Side-chain swaps in a minibinder against a LysR substrate-binding domain

The target, a LysR substrate-binding domain-containing protein from Microbacteriaceae: MGGRGLAMAELMVEPLDIALPLDHRLADRPTVTAADLVGETWIGVPDGFPFERIMQEIETASGGPVRVEQRFASTRVTEAFVAAGLGIAVVPRYTAGTAGIVVKPLRGVNSVRHIVALMRPDRAERLSVRTVVRELWAQAGRIVHAM

The 63-residue starting binder: MERLRASTFEDDDGVTVDIDLEEVDGVIEVTVRVRSDDGELIFRFSVPSDLDVSDLDLYIRFI

Structure prediction before any mutation:
Amino acid sequence: MGGRGLAMAELMVEPLDIALPLDHRLADRPTVTAADLVGETWIGVPDGFPFERIMQEIETASGGPVRVEQRFASTRVTEAFVAAGLGIAVVPRYTAGTAGIVVKPLRGVNSVRHIVALMRPDRAERLSVRTVVRELWAQAGRIVHAM
Amino acid sequence: MERLRASTFEDDDGVTVDIDLEEVDGVIEVTVRVRSDDGELIFRFSVPSDLDVSDLDLYIRFI
């Protein structure tokens, strides 16, 4: 959903990755596919998150159902359940924690979210706003390239 | 080191953005913290001290 009467500048695109416990059968893989995830138990998120679309895409690509045992709004709780071996989850690559889990890119599914700066159109042309937005974009690029 | 300004915004998705401005040695140090249930992103940079930062009015969102 785009801006509502606001000017918008994209800062970065954040992949949504698969969180696995450290001892998972896929933990040593550099990436995973939807087919790799058939039969897994999932920790889900509330309705309206990008997770729903990603889950549908995984079902379509794998040809099998996605079973969700529990749902949490808190990513910290979700990560703790994954670390305990109670399921796997979709997590945002740059903002999620990593204690007790490994995080794997999902290939063959366009699982991303966009991080954007929004501002009033009458403010967007100010030198101060343009300068800060440019610096945010540059710092976002450093986060992306460090990973 | 003196704090010039701090701003906090919260959107419908529970994302909060804190913008801290501090003037140090002829520059304004800017720290932007984007917090959500998913975690935190921190952007840190400097801008010239003569830049007018009195009303930035910026929001950050995930879409």

The site combines a helical face (target L127 to I143), a strand (target R113 to M119) and a patch around target T75, P92 and T95. Binder F43 and F45 lie against the helical face, while binder Y59, R61 and I63 hydrogen-bond to the strand, backbone to backbone. All structures and effects on binding here come from computation, not experiment.

Each candidate is built on and compared with the current lead, initially the starting binder. Swaps always refer to binder residues.

Candidate 1 combines D37E, D38E, F43G and F45Y, and is predicted to impair binding severely. It has no reliable docked structure, so only the old contacts offer clues. Glycine removes the ring that covers target L136, Q139, A140 and I143, while tyrosine adds a hydroxyl near target V132 and L136. Either could be costly, as could lengthening the two loop acids.

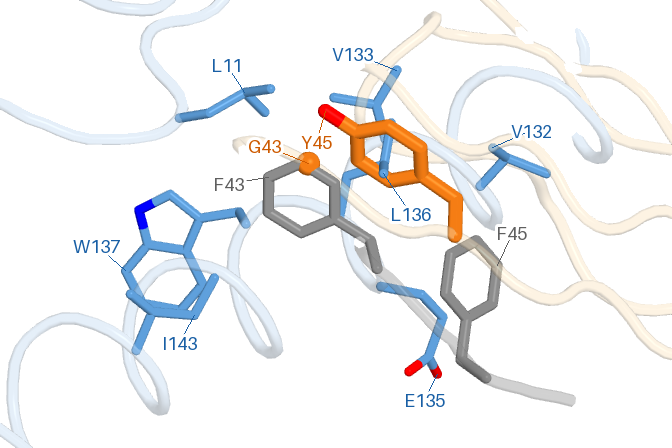
F45Y and F43G on the lead's pose near target V132, E135, L136 and I143, with old side chains gray, new ones orange and target residues blue. These views use one predicted model apiece and draw its polar contacts as dashes; the text goes by what most predictions agree on, which may be fewer bonds.

With D38S, R44Y, D52S and L58F, candidate 2 is expected to be a weaker binder. Binder S38 rests against target T75 and R76 but lacks the aspartate's hydrogen bond to T75 and salt bridge to R113. The neighboring binder D37 loses its backbone bond to target T75, and binder F58 trades target M119 and V133 for L136. The lost polar anchoring may outweigh the new contacts.

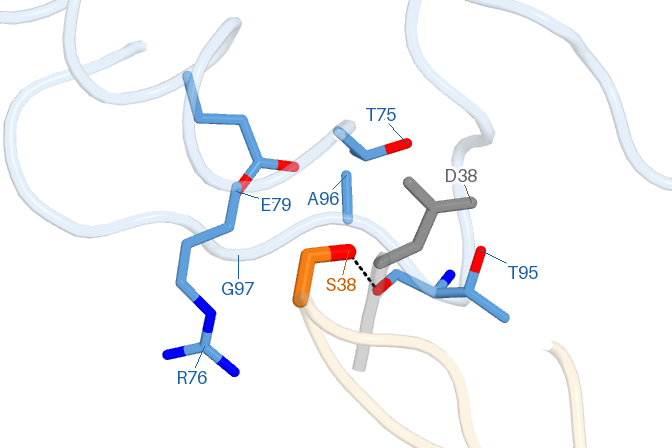
D38S near target T75, R76 and T95, with the old binder laid onto the new pose.

Candidate 3 carries G39Q, F43M and D55E, and a large drop in binding is predicted. Binder Q39 gains hydrogen bonds to target T75 and R113, but the preceding loop residues rearrange their contacts. Binder M43 keeps target L136 and Q139 while losing A140 and I143, and binder E55 gives up the salt bridge to target R123. New hydrogen bonds apparently cannot make up for these losses.

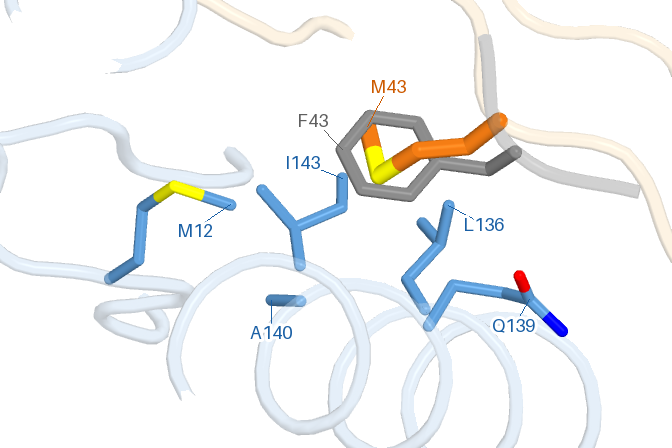
F43M beside target L136, Q139, A140 and I143.

E40A, L41A, F45I and D55E make candidate 4, expected to be a much weaker binder. Its placement is uncertain. Alanine shortens the side chain that meets target Y94 and T95, and isoleucine replaces a broad ring on the helical face with a smaller, branched group. Less buried surface is a plausible cause.

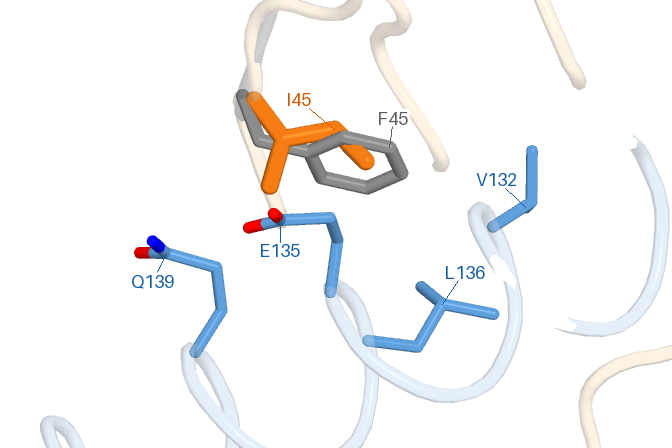
F45I on the lead's pose, with target V132, E135, L136 and Q139.

Candidate 5 brings D38N, F45Y, Y59M and R61I, which together are predicted to impair binding greatly. No dependable complex emerges. Asparagine removes the charge that pairs with target R113, and both side chains lying over target L118 change. F45Y also recurs, though its share cannot be separated out.

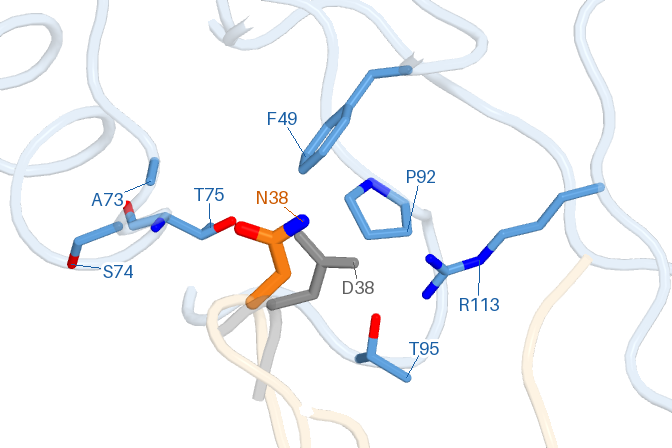
D38N on the lead's pose, among target T75, P92, T95 and R113.

For candidate 6, the swaps are D37V, I42L, R44Y and D52Q, and far weaker binding is expected. The model cannot settle on a binding mode, and the old contacts do not explain why. Binder D37 and D52 bond to target T75 and S128 through backbone atoms, and the other two positions only graze the target. The aspartates may help shape their loops.

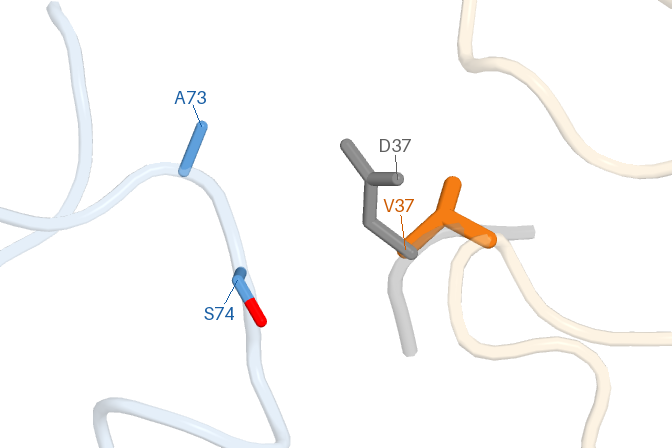
D37V on the lead's pose, next to target A73 and S74.

Candidate 7 pairs F45M with I60V and is predicted to impair binding sharply. Binder V60 still meets target L11, but M45 retains only target E135 and L136, losing V132 and Q139. Farther away, binder D37 and D38 lose their backbone bond to target T75 and salt bridge to R113, respectively. A flexible methionine may seat the binder less well than a flat ring.

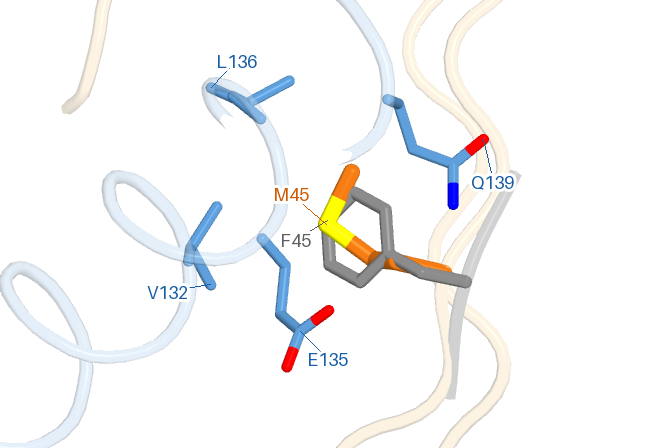
F45M against target V132, E135, L136 and Q139.

Candidate 8, with F45Y, D52S and L56T, is expected to be a far weaker binder. Its modelled position is unreliable. Binder F45 and L56 both touch target V132 in the lead, so these swaps put hydroxyls on a hydrophobic patch. Burying them without partners would be costly.

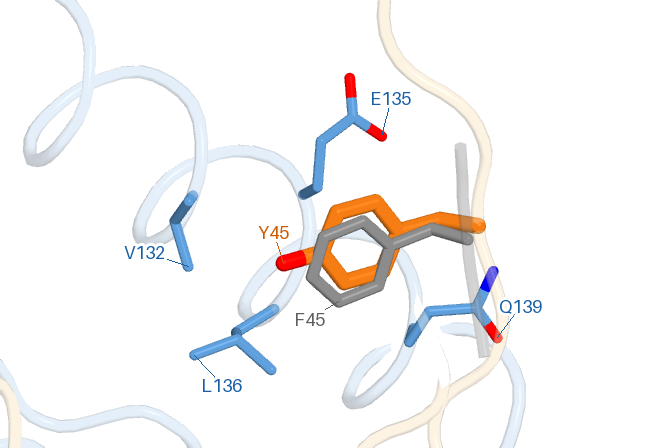
F45Y with target V132, E135, L136 and Q139.

Candidate 9 introduces L41Y, Y59F, R61K and F62L, and is predicted to improve binding. Where leucine meets target Y94 and T95, binder Y41 spans M12, E14, T95 and I115 and hydrogen-bonds to E14 and R113. Tyrosine suits this mixed surface, offering a ring for the nonpolar parts and a hydroxyl for the charged ones. Binder F59 and K61 preserve the strand pairing, while F59 and L62 shed some side-chain contact. L41Y is the likeliest contributor, though it is not tested alone. All four swaps enter the current lead.

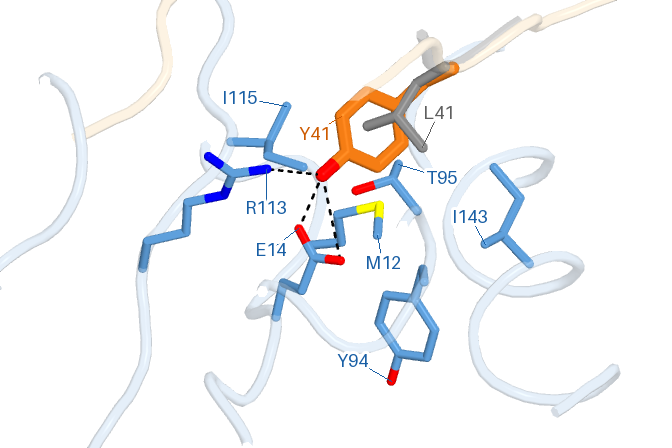
L41Y among target M12, E14, Y94, T95, R113 and I115.

In candidate 10, Y41F, F45M, L56Q and F59R are predicted to impair binding heavily. There is no trustworthy complex to inspect. Phenylalanine lacks the hydroxyl available to target E14 and R113, and glutamine puts a polar amide where leucine covers target V129 and V132. With two other aromatic rings removed too, several causes are possible.

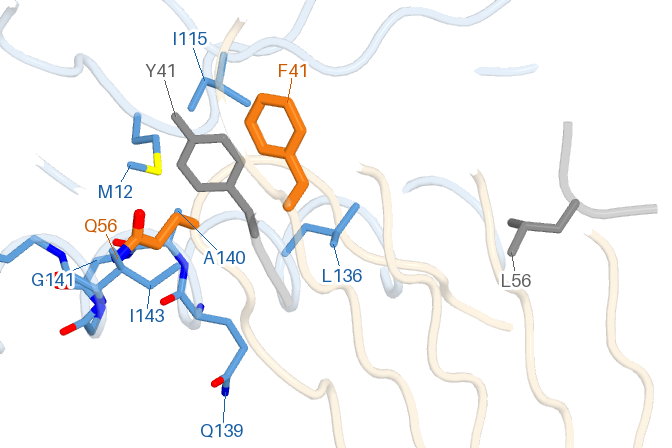
Y41F and L56Q on the lead's pose, with target M12, I115, L136 and I143.

V17T and I63G give candidate 11, expected to be a stronger binder. Binder position 17 has no consistent target contact before or after. Glycine gives up side-chain contact with target H114 and V116 but keeps the backbone bond to H114. Elsewhere, binder F59 gains target L6, and binder D57 loses its salt bridge to target R123. These mixed changes do not clearly explain the gain, though they suggest the terminal side chain is dispensable. Both swaps are carried forward.

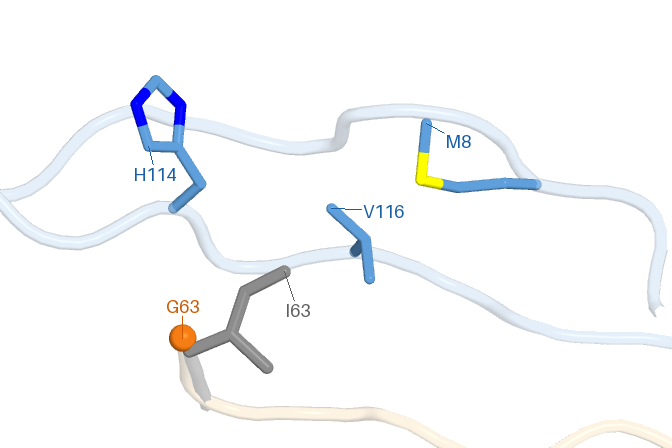
I63G beside target M8, H114 and V116.

Candidate 12 has D38Y, Y41F, F43T and L58Y, and much weaker binding is predicted. Its docking is unresolved. The first two swaps remove the carboxylate and hydroxyl that engage target R113, and threonine offers far less surface to the helical face than phenylalanine. Any of these could contribute.

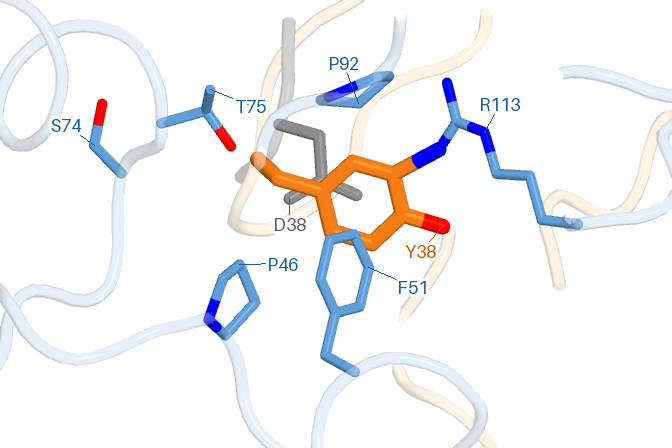
D38Y near target F51, T75, P92 and R113.

With D38F, L56R and F59I, candidate 13 is expected to be a much weaker binder. Again the model finds no convincing arrangement. A bulky ring may crowd the space by target P92 and R113, arginine brings charge to target V129 and V132, and isoleucine replaces the ring touching target L6 and L118.

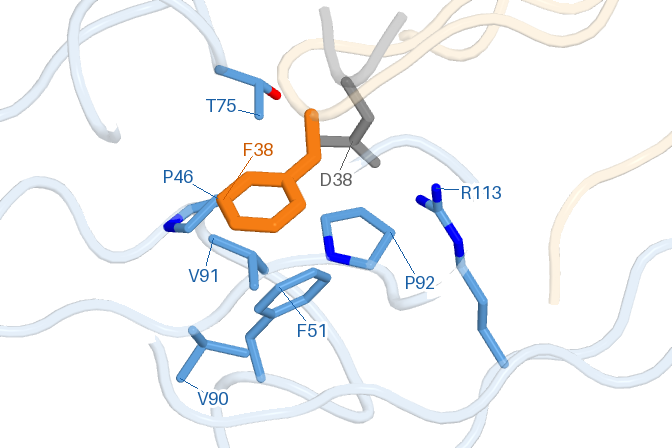
D38F near target F51, V90, P92 and R113.

Candidate 14 combines D38T, E40V and S54D, and is predicted to improve binding. The lead's D38 touches target P92, bonds through its backbone to T95 and forms a salt bridge with R113. Binder T38 instead nestles against target P50 and F51 and hydrogen-bonds to R113 through both backbone and side chain. Its methyl and hydroxyl may suit this spot, which would make charge unnecessary. Binder V40 only brushes target T95 and D54 makes no lasting contact, but their effects cannot be excluded. This becomes the current lead.

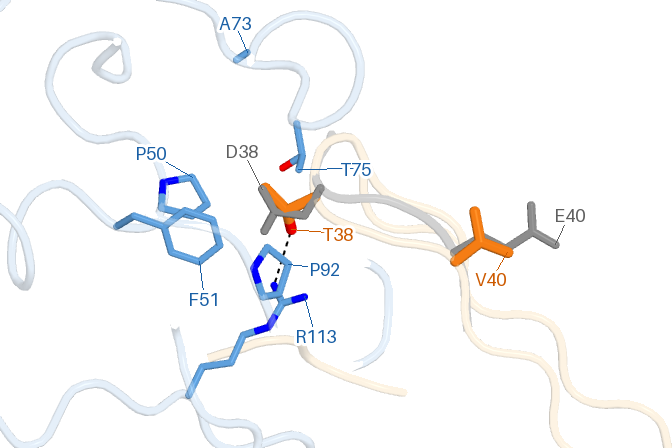
D38T and E40V with target P50, F51, T75, P92 and R113.

F43L, D57E and I60T, in candidate 15, are predicted to impair binding badly. The bound geometry is uncertain. Leucine keeps position 43 hydrophobic but removes the flat ring over target L136, Q139 and A140, while threonine adds polarity against target V116 and A117. Both look more consequential than the swap at binder D57, which is only marginally in contact.

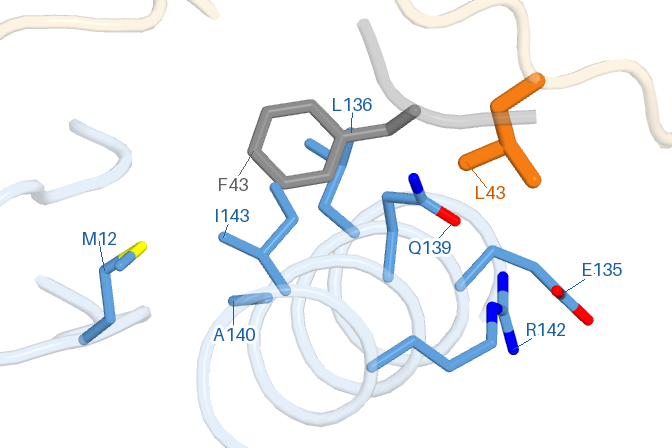
F43L beside target L136, Q139, A140 and I143.

Candidate 16 pairs F45M with L51I and is expected to be a weaker binder. Binder M45 holds target V132, E135 and L136 but loses Q139. Binder I51 keeps target L127 and S128 but loses T131, and binder D55 slips away from target R123. Thinner coverage of the helical face is the likely cause.

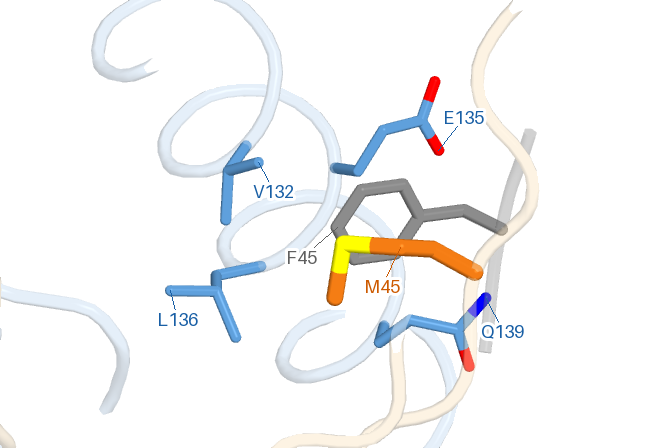
F45M alongside target V132, E135, L136 and Q139.

The best design overall is candidate 14, carrying V17T, D38T, E40V, L41Y, S54D, Y59F, R61K, F62L and I63G. It has a confidently modelled interface and is expected to be a far stronger binder than the start.

Its sequence: MERLRASTFEDDDGVTTDIDLEEVDGVIEVTVRVRSDTGVYIFRFSVPSDLDVDDLDLFIKLG

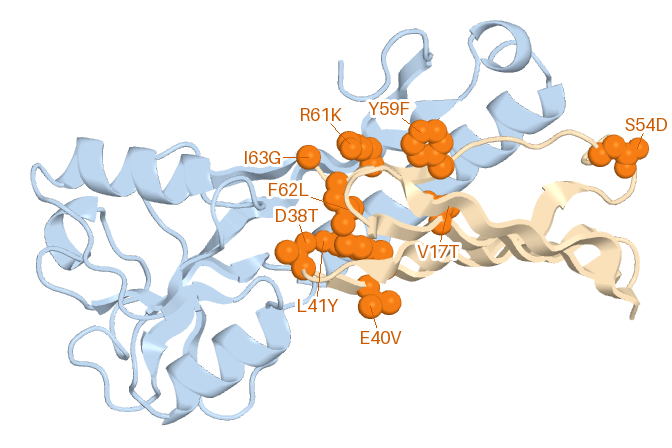
The final complex, with the target pale blue, the binder pale orange and side chains that differ from the start as orange spheres.

For this target, the predictions favor phenylalanines at binder 43 and 45 over the helical face from target V132 to A140, supported by leucines at binder 51 and 56. Near target R113, they favor tyrosine at binder 41, which also reaches target E14, and a small threonine at binder 38, against target P50 and F51. Binder 59, 61 and 63 supply backbone pairing with target L118, V116 and H114, with phenylalanine at 59, a nonpolar residue at 60 and no side chain needed at 63.

The predictions argue against replacing either binder F43 or F45, even with tyrosine at 45 or another hydrophobic residue. They also disfavor polar groups at binder 56, bulky rings at 38, and losing the hydroxyl at 41. Because every swap comes with others, these are patterns across candidates rather than isolated effects.